Fitting a nanobody to a LysR family regulator

A methionine at the very start of the target chain is the only loop residue in an otherwise helical binding site. The target is a LysR family transcriptional regulator from Pseudomonas, possibly just one domain of it, and the binder is a 124-residue nanobody. Structures and binding changes here all come from a prediction model's assessment of each interface, and nothing is measured.

The target: MLVFVVVYHERGVSKAAKKLGLGQPAVSNTLAKLRVRFSDPLFLRPGFRPTPKASQIAVVMPMLVQVQMAFGAIEKL

The starting nanobody: QVQLQESGGGLVQTGGSLRLSCKASGRLSSIDIVAWSRQAPGKQREFVASIIVVIGVTYYSGSVKGRFTVSRDNAKETVYLQMNDLKPEDSAVYYCAAGKFVDDFDPESYETYWGRGTQVTVSS

Numbering runs sequentially along each chain, without an antibody scheme. Every substitution is in the nanobody, and each round builds on the running best, initially the starting design.

What do I52F, I55M, V57I and F105S do to binding? They leave predicted binding about unchanged and are not kept. In CDR2, Phe52 reaches target Val5 and Met61, while Met55 and Ile57 retain their predecessors' contacts. In CDR3, the small Ser105 keeps target Lys33 but gives up Leu34 and a backbone hydrogen bond to Arg37. Gains and losses may cancel.

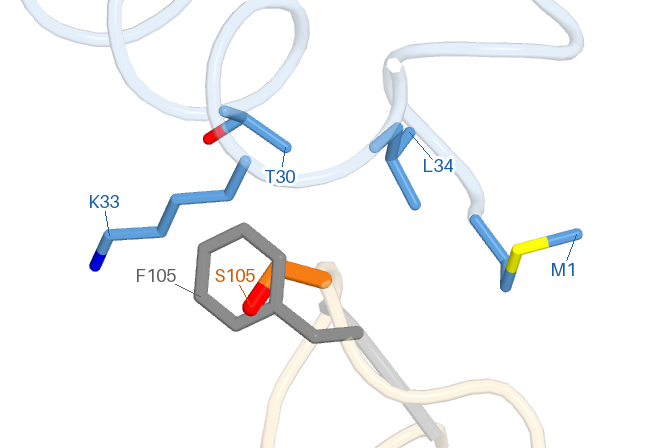
F105S beside target Met1, Thr30, Lys33 and Leu34, with the old side chain gray, the new one orange and the target's residues blue. These views use one predicted model apiece and draw its polar contacts as dashes; some don't hold up in repeat predictions, and the text doesn't count them.

Which binds more strongly, D32F or the running best? Neither; the predictions look equivalent, so the start stands. In CDR1, Asp32 touches target Leu2, and the greasy ring of Phe32 adds Val5 and Val65. The binder's Phe101 meanwhile loses Leu2 and Val65, so the two rings may simply be trading a surface.

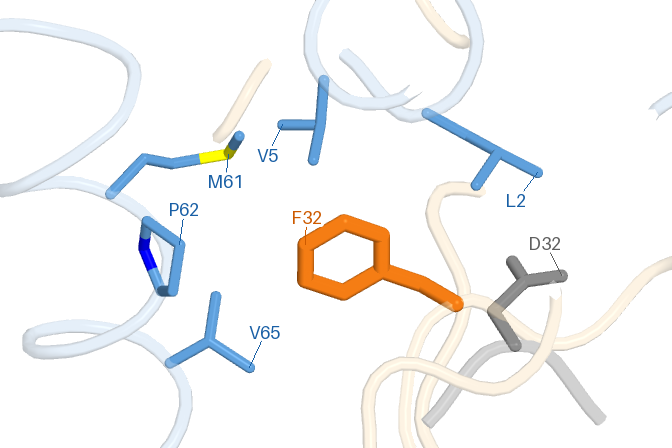
D32F among target Leu2, Val5, Met61, Pro62 and Val65.

Does binding survive I33T, A35N and V57M intact? No, it is predicted to weaken, and the set is dropped. Ile33 and Ala35 in CDR1 rest against target Met69, with Ile33 also on Val65, and Val57 meets His9. The variant cannot be placed reliably. Polar groups beside the methionine may be costly, but no single substitution can be blamed.

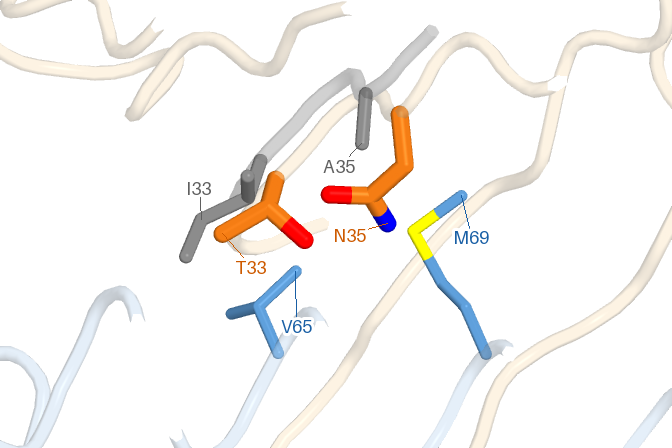
A35N and I33T near target Val65 and Met69.

What does I33Q do on its own? It enhances predicted binding and becomes the running best. Where isoleucine lies against target Val65 and Met69, glutamine touches Met61 and hydrogen-bonds to its backbone. The pose shifts, bringing the binder's Ala35 onto target Val65. A long, flexible amide can reach polar backbone atoms amid greasy side chains, which plausibly explains the gain.

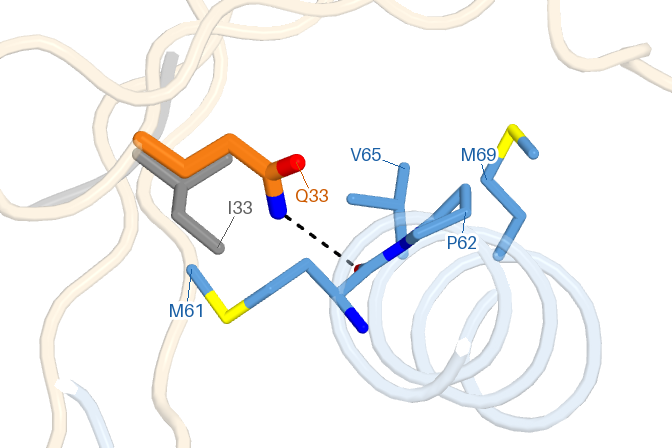
I33Q with target Met61, Pro62, Val65 and Met69.

How does a variant with Y59F, D104S, F105L and P107A rank? The running best is predicted to bind far more strongly and stays. Tyr59 in CDR2 hydrogen-bonds to target His9, which phenylalanine cannot do. In CDR3, Asp104 and Pro107 hold target Met1, while Phe105 covers Thr30, Lys33 and Leu34. Trimming them together leaves no dependable binding geometry.

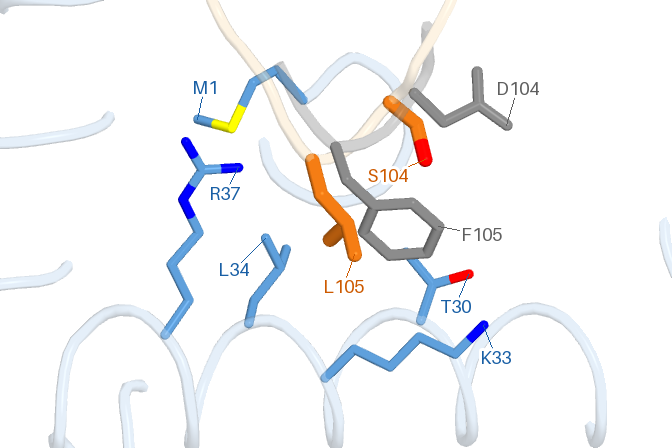
F105L and D104S near target Met1, Thr30, Lys33, Leu34 and Arg37.

Does binding hold up under D32F, I52L, F101Y and T112I? Yes, it is predicted to improve, and all four carry forward. Phe32 extends from target Leu2 across Met1, Val5, Met61, Pro62 and Val65. Leu52 trades target Met61 for Pro62, Tyr101 lets go of Leu64, and Ile112 in CDR3 adds Met69 to its Gln68 contact. The pose shifts, moving the binder's Gln33 hydrogen bond to the target's Pro62 backbone. More hydrophobic burial is a likely reason, though D32F alone was neutral earlier and the credit stays shared.

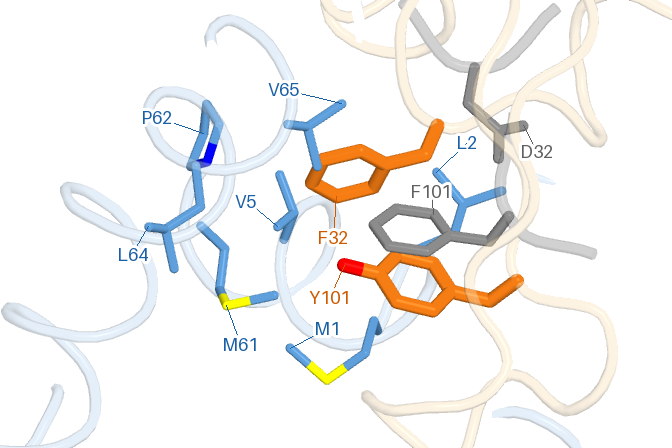
D32F and F101Y among target Met1, Leu2, Val5, Met61, Pro62 and Val65.

What is the effect of Q33Y, V54Q, Y59V and A97L? They severely impair predicted binding and are discarded. The binder's Gln33 hydrogen-bonds to target Pro62 and Gln66, Val54 nestles among Leu2, Val6, Lys19 and Leu20, Tyr59 covers Pro62 and Gln66, and Ala97 meets Met69. No trustworthy complex emerges, perhaps because the amide is lost and snug positions are crowded.

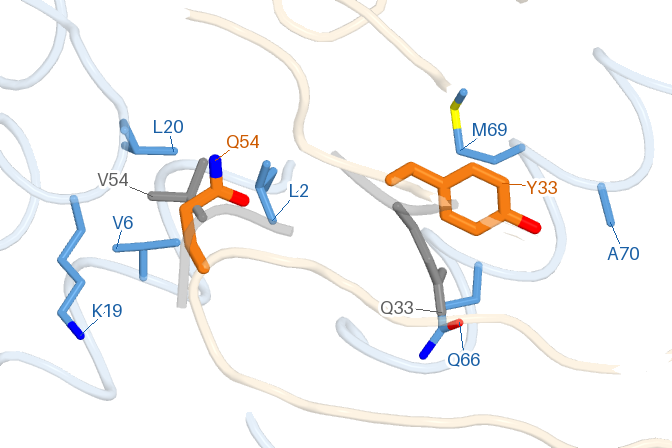
V54Q and Q33Y with target Leu2, Val6, Lys19, Leu20, Gln66 and Met69.

Which is stronger, the running best or a variant with L52M, F105Y and D106M? The variant, by prediction, and it takes over. Met52 keeps target Pro62 and adds Val5, while Tyr105 extends from Lys33 to Leu34. Met106 gives up aspartate's salt bridge to target Arg37 and only grazes that residue. Broader hydrophobic contact may outweigh the lost charge pair.

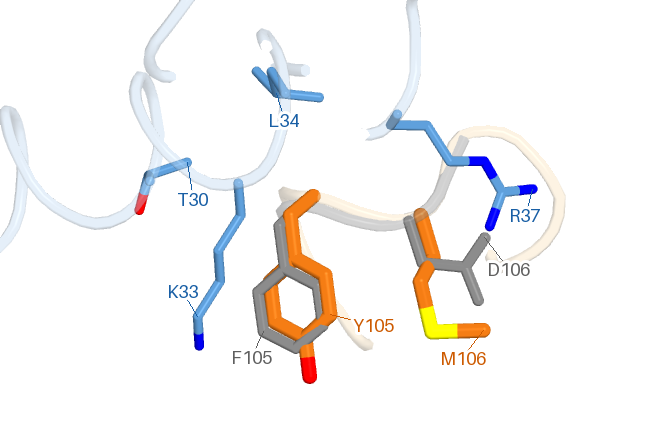
F105Y and D106M beside target Thr30, Lys33, Leu34 and Arg37.

Does binding come through V102L intact? No, it weakens in the model, so valine stays. Neither side chain at this CDR3 position makes lasting contact with the target. Yet the binder's Phe32, Pro107 and Tyr110 lose target Pro62, Phe38 and Met69 respectively, suggesting an indirect effect on loop shape.

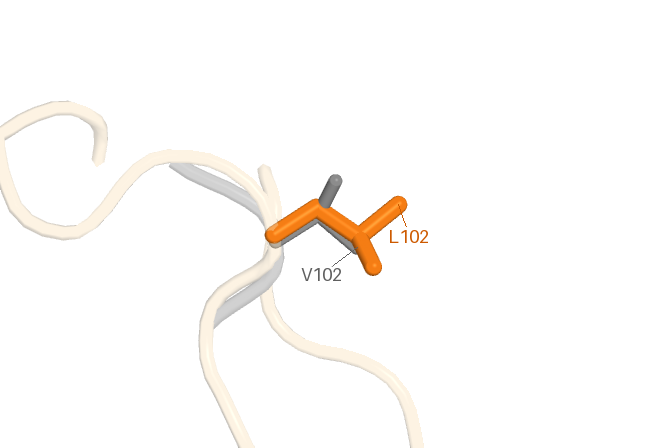
V102L, with no target residue close enough to be drawn.

What does S30Q do to binding? It lowers predicted binding and is set aside. Serine and glutamine at this CDR1 position both just brush target Leu2. Elsewhere, the binder's Phe32 loses target Pro62 and Tyr110 loses Met69, while other contacts form. The local contacts do not explain the decline.

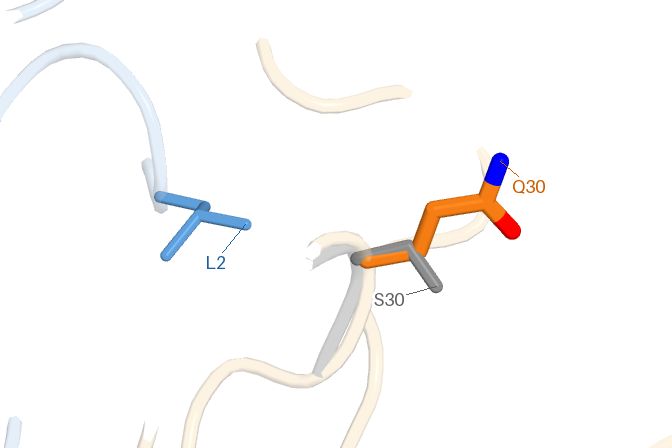
S30Q near target Leu2.

How do V34T, A35T, A98D and Y101N compare with the running best? The running best is far stronger in prediction and remains. The binder's Ala35 touches target Met69, Val34 and Ala98 sit at that methionine's fringe, and Tyr101 lies against Met1. The model finds no convincing arrangement, possibly because polar and charged groups are expensive to bury here.

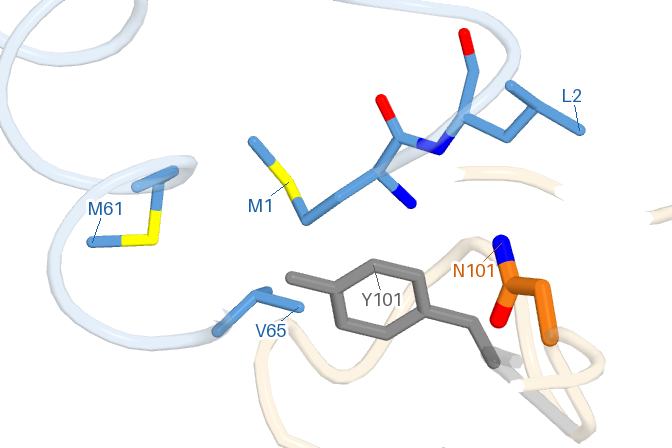
Y101N near target Met1, Leu2, Met61 and Val65.

Does binding withstand Q33Y, Y59V, Y101W and P107F? No, predicted binding falls sharply, and none is kept. The set removes the amide that bonds to target Pro62 and Gln66, shrinks the tyrosine over those residues, and enlarges side chains beside target Met1. With the variant's placement uncertain, crowding and lost hydrogen bonds are only possible causes.

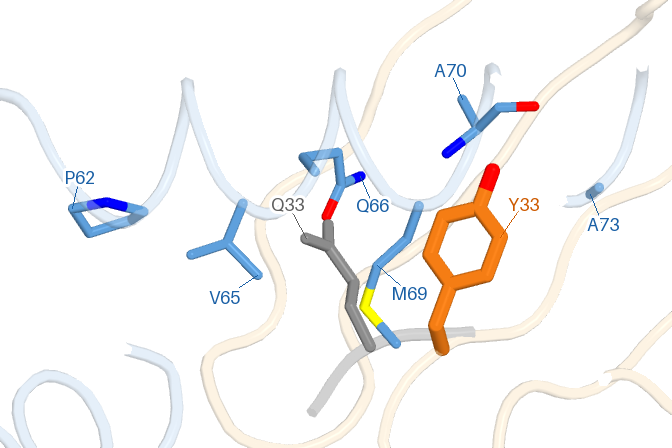
Q33Y with target Pro62, Val65, Gln66, Met69, Ala70 and Ala73.

What happens with Y59L, Y105F and Y110A? Predicted binding is greatly impaired, and the running best holds. Leu59 loses target Pro62 and scarcely reaches Gln66. Ala110 in CDR3 largely vacates the tyrosine's place on target Val65 and Met69, and the binder's Gln33 loses its hydrogen bonds. Phe105 actually adds target Thr30 and a backbone hydrogen bond to Arg37, so the shortened side chains are the likelier cause.

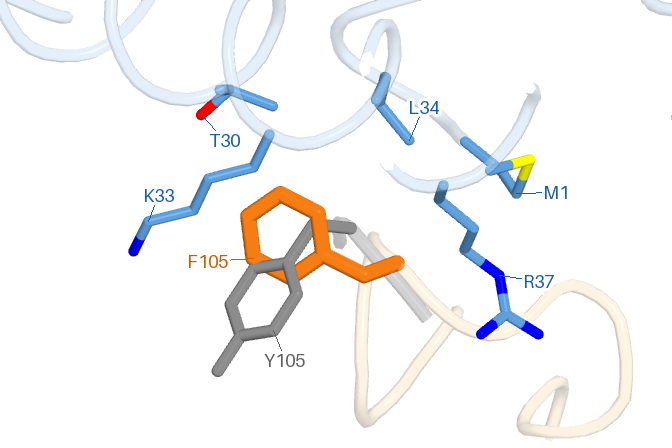
Y105F beside target Met1, Thr30, Lys33, Leu34 and Arg37.

Where does a variant with F32P, M52L, P107F and I112P rank? Far below the running best in predicted binding, so it is dropped, and its pose is unreliable. Prolines replace the ring spanning target Leu2, Val5 and Val65 and the isoleucine on Gln68 and Met69, and may also distort the backbone. Leucine at 52 was tolerated earlier, whereas Phe107 puts bulk where proline meets target Met1 and Phe38.

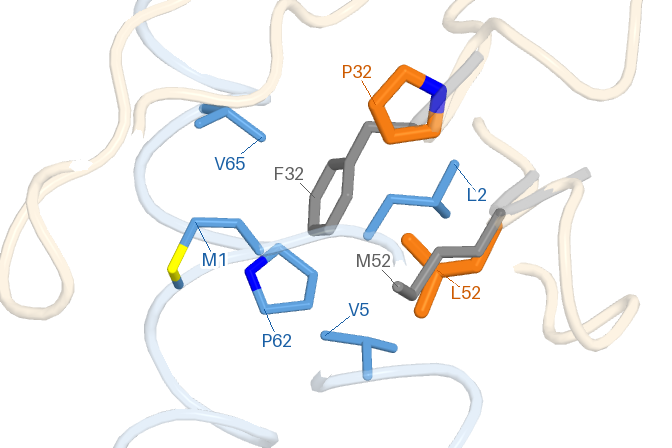
F32P and M52L laid onto the earlier design's pose, near target Met1, Leu2, Val5, Pro62 and Val65.

Is binding preserved with Y59P, D104I and I112S? No, it is predicted to weaken greatly, with no credible docking, and the set is rejected. The binder's Asp104 hydrogen-bonds to the backbone of target Met1, Leu2 and Val3. A carboxylate suits the exposed NH groups at the start of a helix, and isoleucine cannot stand in for it. The other substitutions remove side chains lying on target Pro62 and Met69, so the cause is not isolated.

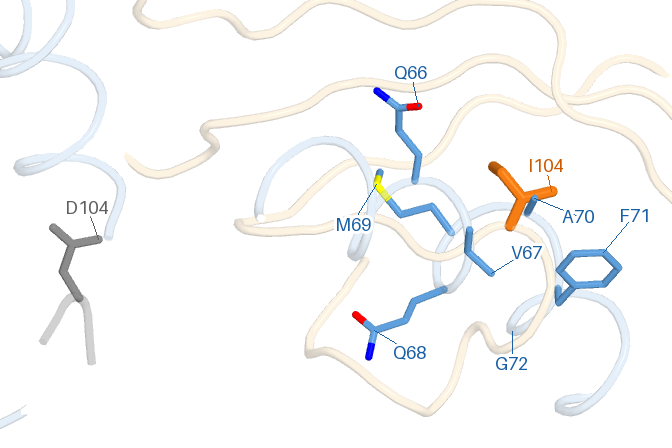
D104I laid onto the earlier design's pose, with target residues Gln66 through Gly72.

What does P107Y do by itself? It strongly impairs predicted binding, so proline stays. Tyrosine keeps target Met1 but exchanges Phe38 for Arg37, and the binder's Tyr110 loses target Met69. Proline's compact, rigid ring probably both fits this spot and shapes CDR3, consistent with the declines in the sets carrying alanine or phenylalanine here.

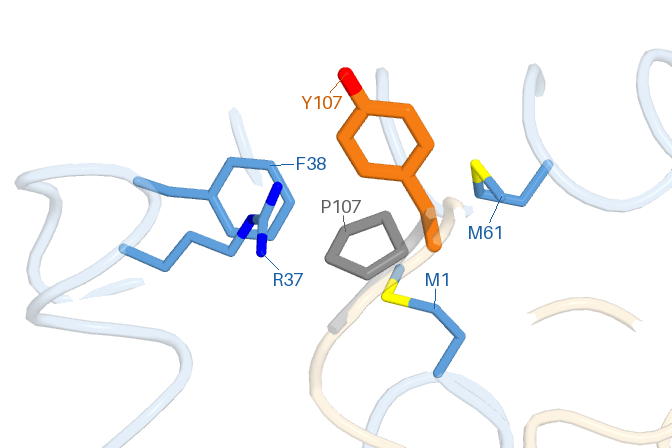
P107Y among target Met1, Arg37, Phe38 and Met61.

Which binds more strongly, S30N or the running best? Neither; they are predicted to be about equal, and serine is retained. Asparagine skims target Leu2 just as serine does, and no other contacts change. This edge position seems to tolerate the shorter amide better than glutamine.

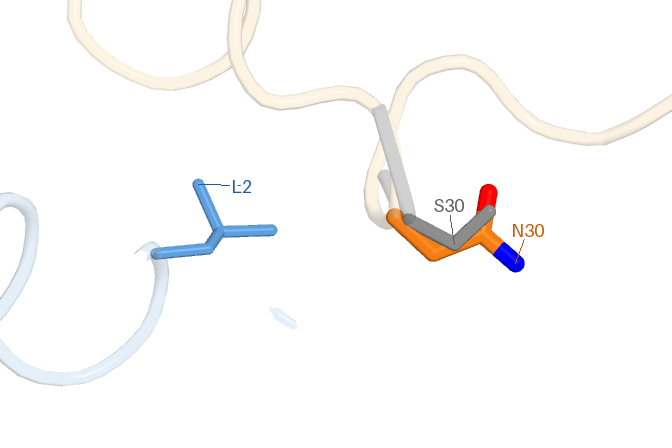
S30N near target Leu2.

Does binding survive G99A intact? Yes, it improves in prediction, and the substitution is kept. Glycine in CDR3 hardly reaches target Met69, whereas alanine's methyl group settles against it. The binder's Gln33 and Ala97 also gain that methionine, although Gln33 and Tyr59 lose target Gln66. The methyl probably fills a small gap and may stiffen the loop.

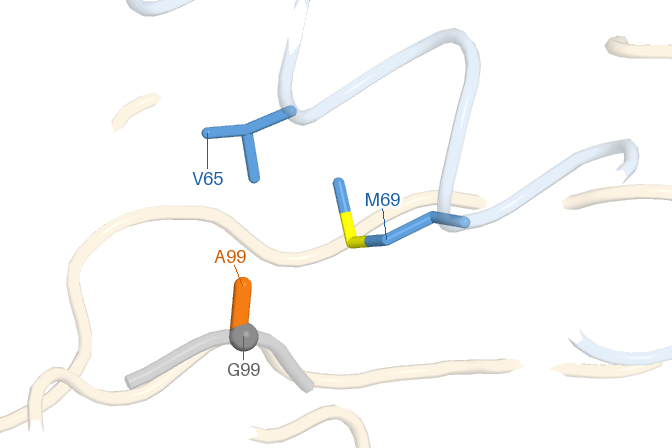
G99A beside target Val65 and Met69.

That variant is the overall best, with a confidently modelled interface and far stronger predicted binding than the start. It carries D32F, I33Q, I52M, G99A, F101Y, F105Y, D106M and T112I.

Its sequence: QVQLQESGGGLVQTGGSLRLSCKASGRLSSIFQVAWSRQAPGKQREFVASIMVVIGVTYYSGSVKGRFTVSRDNAKETVYLQMNDLKPEDSAVYYCAAAKYVDDYMPESYEIYWGRGTQVTVSS

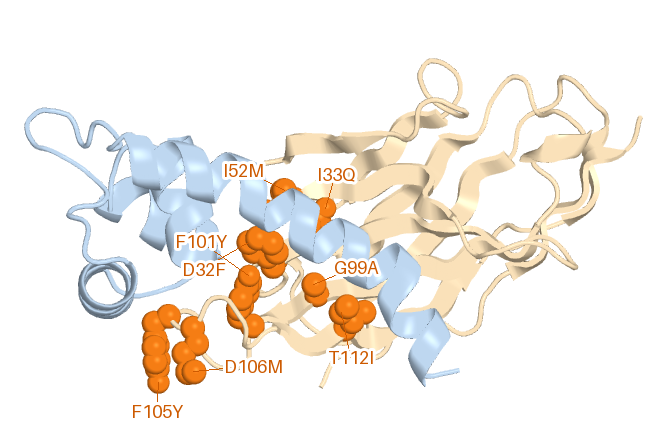
The whole final complex, with the target pale blue, the binder pale orange and side chains that differ from the start as orange spheres.

The predictions favor a close hydrophobic fit with well-placed hydrogen bonds. Target Met69 is surrounded by small binder alanines at 35, 97 and 99, together with Ile112 and Trp114. Binder Phe32 and Met52 cover the patch around target Val5 and Pro62, Val54 and Ile55 meet Val6, and tyrosines at 59, 101, 105 and 110 lie on target Pro62, Met1, Leu34 and Val65 respectively. Among polar contacts, binder Gln33 reaches the target's Pro62 backbone, Asp104 caps the start of the chain, Ser50 bonds to Gln66 and Glu108 pairs with Arg37. The clearest single-substitution support is for glutamine at 33, alanine at 99 and proline at 107.

The predictions disfavor tyrosine at binder position 107, leucine at 102 and glutamine at 30. Less certainly, since the evidence comes from grouped substitutions, they argue against replacing Tyr59 or Asp104, shrinking Tyr110, putting tyrosine at 33, or adding polar groups to the alanines facing target Met69.